# Mutations in a nanobody against a DUF2283 domain-containing protein

The starting design was a 126-residue nanobody (VHH) that sat with all three CDRs against the strands and an adjoining loop of a DUF2283 domain-containing protein from unclassified Spirochaetota.

Target: MKNLIIRDDQISLDFAVIEGEDFNSLIYAEQKGVGQNIDAMDEKGNTLTLRIDSIIDGRMVVQITEMIPPAKKPRA

Starting design: QVQLVESGGGLVQAGDSLRLSCAASGRTSSIKVMAWFRQAPGKEREFVAAIYIVLDLPYYADSVRGRFTISKDNAKNTVNLRMNSLKSEDTAIYYCAAVLPGGSVNLPDEGDYDYWGQGTQVTVSS

Backbone model:
Amino acid sequence: MKNLIIRDDQISLDFAVIEGEDFNSLIYAEQKGVGQNIDAMDEKGNTLTLRIDSIIDGRMVVQITEMIPPAKKPRA
Amino acid sequence: QVQLVESGGGLVQAGDSLRLSCAASGRTSSIKVMAWFRQAPGKEREFVAAIYIVLDLPYYADSVRGRFTISKDNAKNTVNLRMNSLKSEDTAIYYCAAVLPGGSVNLPDEGDYDYWGQGTQVTVSS
Repeated sequence: MKNLIIRDDQISLDFAVIEGEDFNSLIYAEQKGVGQNIDAMDEKGNTLTLRIDSIIDGRMVVQITEMIPPAKKPRA
Repeated sequence: QVQLVESGGGLVQAGDSLRLSCAASGRTSSIKVMAWFRQAPGKEREFVAAIYIVLDLPYYADSVRGRFTISKDNAKNTVNLRMNSLKSEDTAIYYCAAVLPGGSVNLPDEGDYDYWGQGTQVTVSS
């Protein structure tokens, strides 16, 4: 699985649109479809779980179902 | 609980334009998708257009692509359907529908829609 980065300009609230080379890779190389989950990260380093909500007109609409911030190191 | 009310239907001539509106009320903040379906006499209800509300992202049935435009009005909690170059085949009752969050949606599938309006009649005469 490739490390997918979702830019802030692709996100509106808990939805995002994936298109272009990332769309082609998910559809044709990884054969992802509606209802499946995708692992990704945002620009802040949060780990995202994305669920594919629909695929329309060369665009993949995903919902962010989980966001996990980067781990903090424990204090000694 | 969401209530949907359509307006703007009427009798027009072929080639005319018409604008439908769908007003949403109730717990509207979580609506994921709003859409228009239509049903002509003796036919099954068919998908017309949909819009992801937060993304402002439309999708159209092939039969209306290029002639119809779906849009939202954030200030009024409304979704509009502008219908240009109307044909007699566009005669139908037009229904507004909405999808709440939770699971994926097949936009043309009426079974995936949670709330429906009562419909507005559009009649296109030659």

Numbering is sequential along each chain and follows no antibody scheme. In CDR1, Lys32 formed a salt bridge with target Asp53, which also made hydrogen bonds with Tyr52 of CDR2 and the backbone of Val105 in CDR3. Hydrophobic binder side chains covered target Phe15, Val17, Ile56 and Val61.

Every structure and outcome here reflects a computational prediction, not a laboratory measurement. Each design was made by mutating the working design, the best nanobody up to that point, and was compared with it.

## Leu107 to Ser

Leu107 in CDR3 rested against target Ile56. With serine there, the design scored below the starting design and was dropped. Serine only grazed Ile56, and other contacts disappeared, including the backbone hydrogen bond from binder Gly103 to target Arg51. A small polar residue probably left this hydrophobic spot poorly covered.

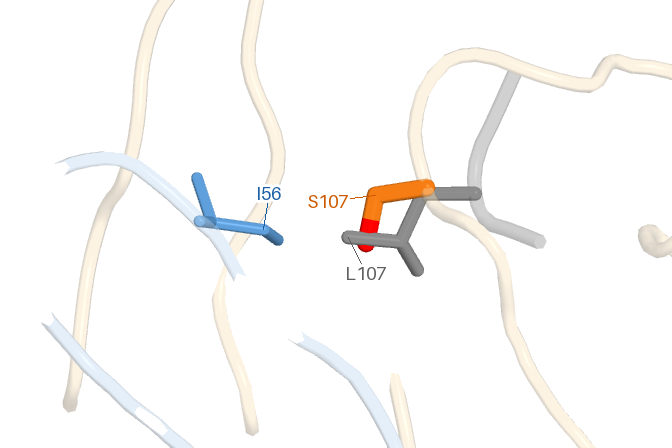
Leu107 to Ser beside target Ile56, with the old side chain gray, the new one orange and the target blue. Here and below, any dashes link polar atoms that lie close in one sampled model; some don't hold up in repeat predictions, and the text doesn't count them.

## Pro101 to Arg

Pro101 in CDR3 had no steady contact with the target. The arginine version was predicted to bind more tightly and became the working design. Arg101 formed a salt bridge with target Asp14, a likely source of the gain. CDR2 contacts also shifted, with Val54 gaining a backbone hydrogen bond to target Ser12.

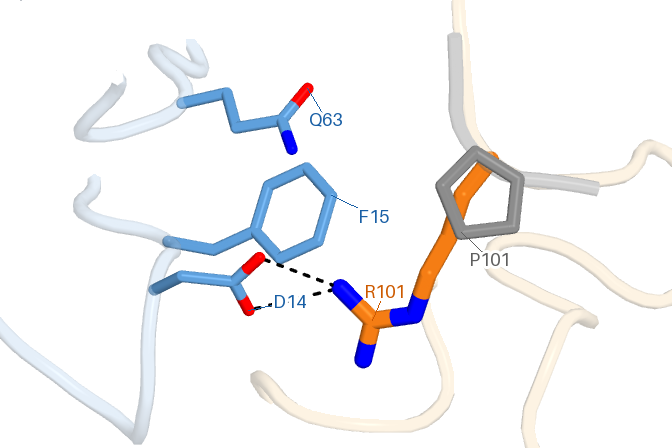
Pro101 to Arg, with target Asp14, Phe15 and Gln63.

## Ser104 to Phe

Ser104 in CDR3 hydrogen-bonded to the backbone of target Ile52 and lay against Asp53. Phenylalanine put the design far below the working design. The ring reached target Val34 and Gly35 and still touched Asp53, but this apparently could not make up for the lost hydrogen bond.

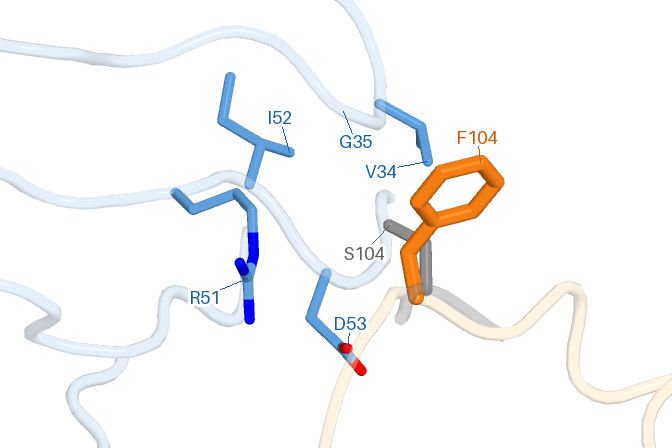
Ser104 to Phe among target Val34, Gly35, Ile52 and Asp53.

## Val54 to Ala

Val54 in CDR2 touched target Ser12, Leu13 and Phe15. Trimmed to alanine, the design scored above the working design and replaced it. Ala54 kept the backbone hydrogen bond to Ser12 and the contacts with Leu13 and Phe15, while binder Arg101 now also met Phe15. The smaller side chain may have let the surfaces settle closer.

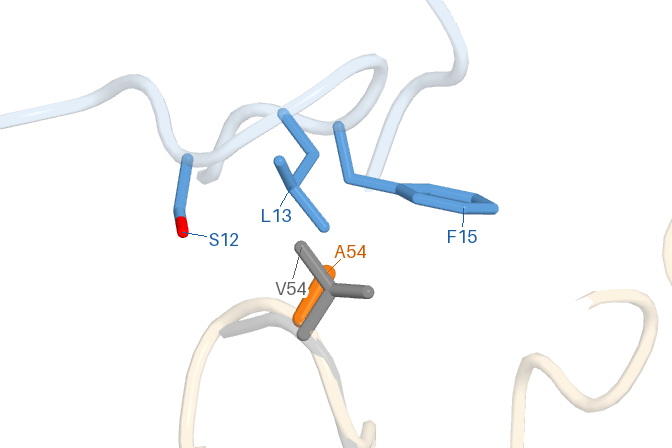
Val54 to Ala against target Ser12, Leu13 and Phe15.

## Ser104 to Arg

Ser104, still bonded to the backbone of target Ile52, was changed to arginine. Predicted binding was much weaker, and serine stayed. Arg104 found no lasting partner, and binder Ala54 and Arg101 both lost contact with target Phe15. As with phenylalanine, a large side chain seemed unable to do the job of a small hydroxyl.

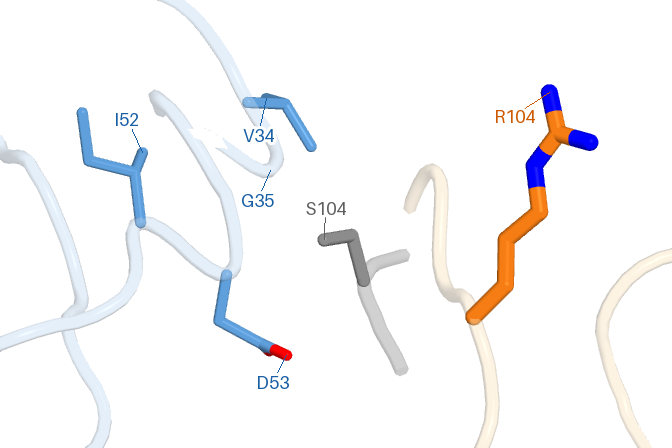
Ser104 to Arg near target Val34, Gly35, Ile52 and Asp53.

## Leu107 to Tyr

Tyrosine replaced the leucine lying on target Ile56. The result scored far below the working design. Tyr107 still touched Ile56, but binder Ser104 and Val105 lost their hydrogen bonds to target Ile52 and Asp53. Making room for the ring probably displaced CDR3 from the target strand.

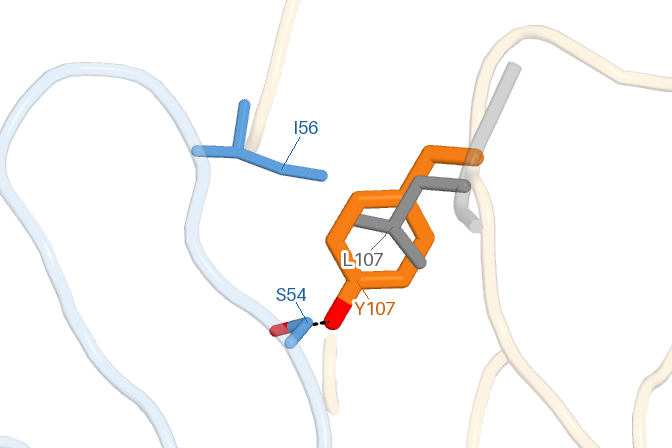
Leu107 to Tyr, with target Ser54 and Ile56.

## Leu55 to Phe

Leu55 in CDR2 nestled among target Phe15, Ala16 and Val61. With phenylalanine, the nanobody was predicted to bind far more weakly, so leucine was retained. The ring gained target Ser12 and Val17 but lost Val61, and binder Arg101 came away from Phe15. Shape appeared to matter more here than added hydrophobic surface.

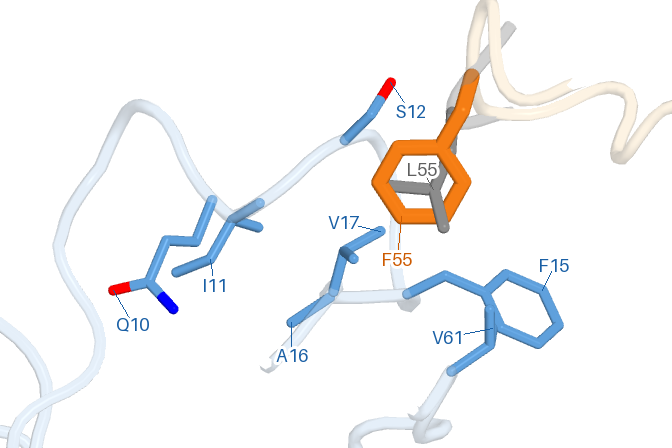
Leu55 to Phe among target Ser12, Phe15, Ala16, Val17 and Val61.

## Gly102 to Lys

Gly102 in CDR3 only brushed target Arg51 and Gln63. The lysine design scored below the working design and was set aside. Lys102 made no stable contact, and binder Ala54 lost touch with target Phe15. A positive charge near Arg51, or the loss of glycine's flexibility, could have been responsible.

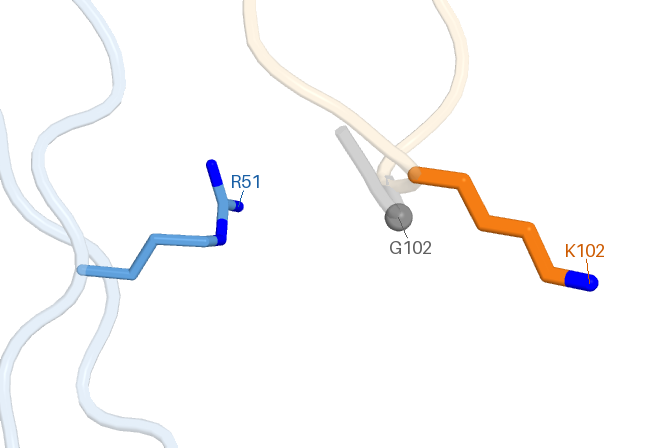
Gly102 to Lys near target Arg51.

## Leu57 to Gln and Leu107 to Trp

Leu57 in CDR2, touching target Val17 and Arg59, became glutamine, while Leu107, on target Ile56, became tryptophan. Together they scored far below the working design, and neither was kept. Gln57 retained only Arg59, and Trp107 touched target Ser54 as well as Ile56. Binder Ser104 and Val105 lost the same hydrogen bonds as with Tyr107, which cast suspicion on the bulky ring, although the two mutations were not separated.

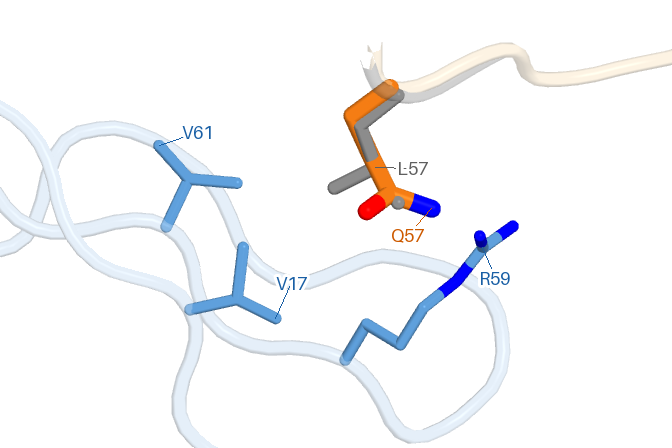
Leu57 to Gln, with target Val17, Arg59 and Val61.

## Leu55 to Ile

Leu55, in contact with target Phe15, Ala16 and Val61, was exchanged for its isomer. This design was predicted to bind much more weakly and was discarded. Ile55 kept Phe15 and Val61 but traded Ala16 for target Ser12. Branching nearer the backbone may have fitted poorly, though so modest a contact change did not explain the size of the drop.

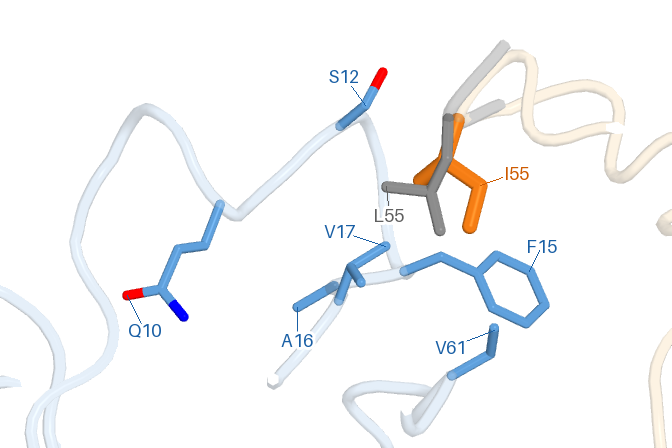
Leu55 to Ile beside target Ser12, Phe15, Ala16 and Val61.

## Tyr52 to Phe

Tyr52 hydrogen-bonded to target Asp53 and Ser54 and leaned on Val61. Removing its hydroxyl sent the design far below the working design. Phe52 kept only Val61, and binder Ser104 also lost its bond to target Ile52. The hydroxyl probably helped organize this polar cluster.

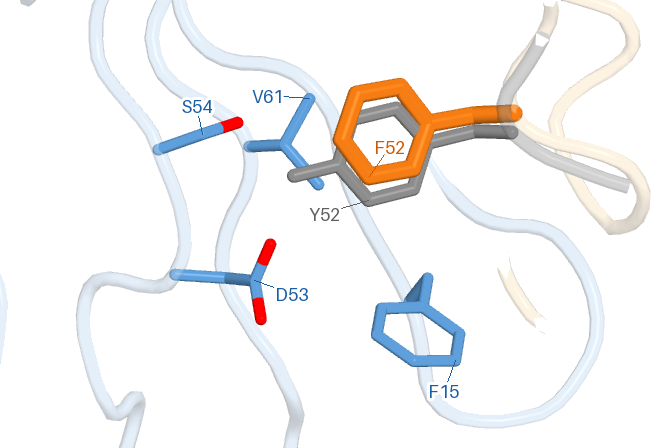
Tyr52 to Phe, with target Phe15, Asp53, Ser54 and Val61.

## Leu100 to Ile and Gly103 to Gln

In CDR3, Leu100 had no steady target contact, and Gly103 by now only skimmed target Arg51 and Asp53. With isoleucine and glutamine in their places, the nanobody was predicted to bind more tightly and became the working design. Ile100 likewise had no steady partner, Gln103 just grazed Asp53, and the salt bridge from binder framework Arg65 to target Asp57 disappeared. These contacts did not explain the gain, and neither mutation could be credited alone.

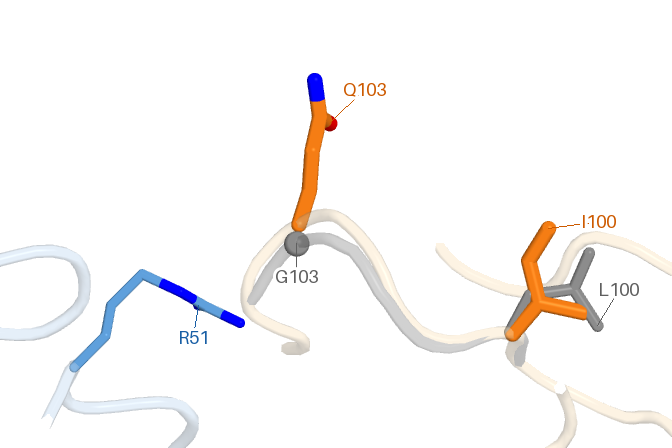
Gly103 to Gln and Leu100 to Ile, with target Arg51.

## Ala54 to Ile

Ala54 touched target Leu13 and Phe15 and made a backbone hydrogen bond with Ser12. Isoleucine scored far below alanine, which was retained. Ile54 kept those interactions and pressed against Ser12, and binder Arg65 regained its salt bridge, but binder Arg101 lost Phe15. The order of alanine, then valine, then isoleucine suggested limited room.

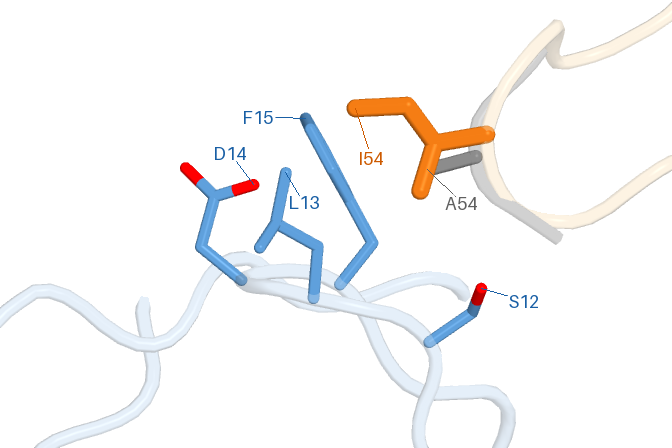
Ala54 to Ile along target Ser12, Leu13, Asp14 and Phe15.

## Gln103 to Asn and Val105 to Tyr

Gln103 lightly touched target Asp53, and Val105 bonded to it backbone to backbone. Mutating them to asparagine and tyrosine gave a design far below the working design. It could not be placed reliably on the target, leaving no contacts to interpret. Tyrosine might have disrupted the backbone pairing, but either mutation could have contributed.

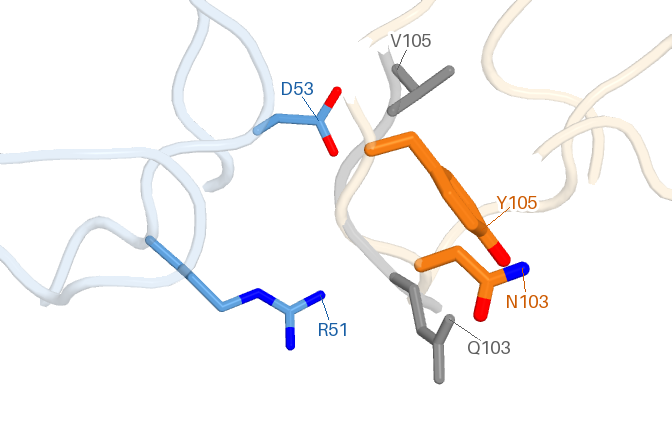
Val105 to Tyr and Gln103 to Asn, with target Arg51 and Asp53.

## Lys32 to Arg

Lys32 lay against target Phe15 and Asp53, forming a salt bridge with the latter. The arginine design was predicted to bind far more weakly and was not kept. The salt bridge and the Phe15 contact survived, but close packing with Asp53 did not. Binder Arg101 also lost Phe15, and binder Ser104 its hydrogen bond, so the broader charged group may have crowded its neighbors.

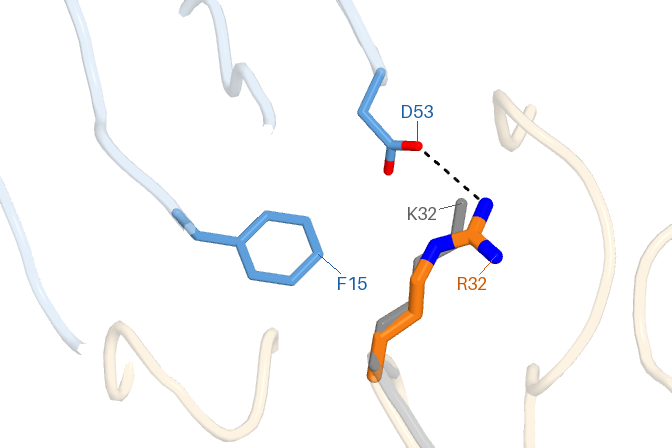
Lys32 to Arg beside target Phe15 and Asp53.

## Lys32 to Leu

The same lysine, paired with target Asp53, was replaced by leucine. This scored far below the working design, and no dependable binding arrangement emerged. Leucine cannot form a salt bridge and probably left Asp53 without a compensating charge.

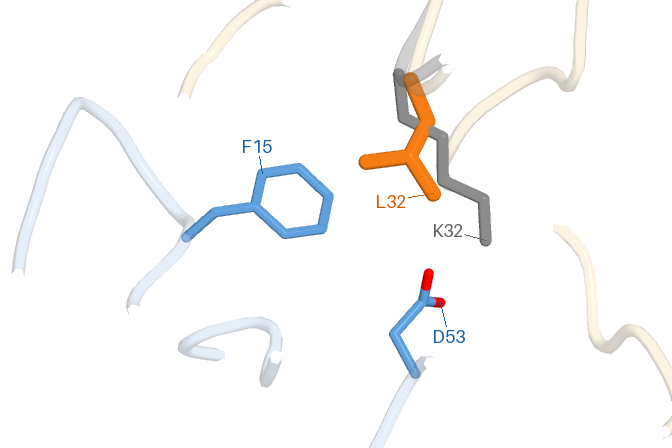
Lys32 to Leu, laid onto the earlier design's pose, with target Phe15 and Asp53.

## Tyr52 to Lys

Lysine took the place of the tyrosine that engaged target Asp53, Ser54 and Val61. Much weaker binding was predicted, and tyrosine stayed. The nanobody's position was too uncertain to assign contacts. A flexible, charged chain presumably could not substitute for a ring holding a hydroxyl in place.

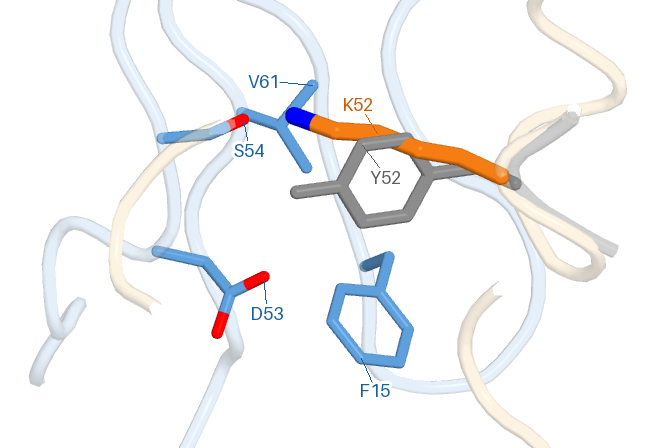
Tyr52 to Lys, laid onto the earlier design's pose, with target Phe15, Asp53, Ser54 and Val61.

## The final design and what the predictions favored

The best design carried Val54 to Ala, Leu100 to Ile, Pro101 to Arg and Gly103 to Gln. It scored far above the starting design, and its interface was predicted with confidence.

Final design: QVQLVESGGGLVQAGDSLRLSCAASGRTSSIKVMAWFRQAPGKEREFVAAIYIALDLPYYADSVRGRFTISKDNAKNTVNLRMNSLKSEDTAIYYCAAVIRGQSVNLPDEGDYDYWGQGTQVTVSS

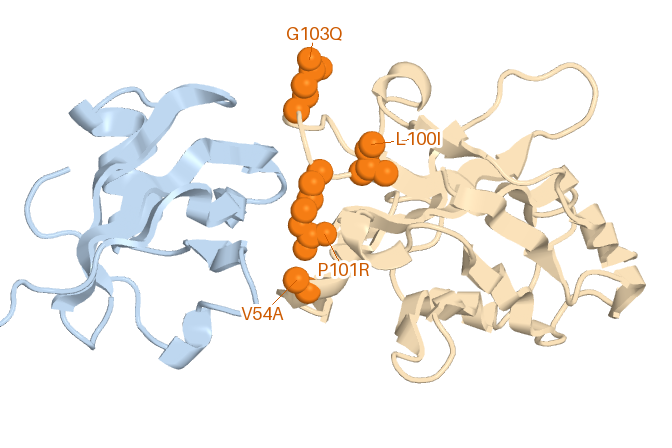
The final complex, with the target pale blue, the binder pale orange and side chains that differ from the start as orange spheres.

The predictions favored a precise polar cluster around target Asp53: binder Lys32 for the salt bridge, Tyr52 with its hydroxyl, a small hydrogen-bonding Ser104, and the backbone of Val105. Beside it, they favored leucine at binder position 55 against target Phe15, Ala16 and Val61, and leucine at binder position 107 over target Ile56. Along the target stretch from Ser12 to Phe15, the binder did best with a small Ala54 and with Arg101 reaching target Asp14.

The binder changes to avoid, by these predictions, were extra bulk at 54 or 104, aromatic rings at 55 or 107, serine at 107 and lysine at 102. Even conservative swaps at 32, 52 and 55 were strongly disfavored, suggesting that this target needed a matching shape as well as suitable charge and hydrophobicity.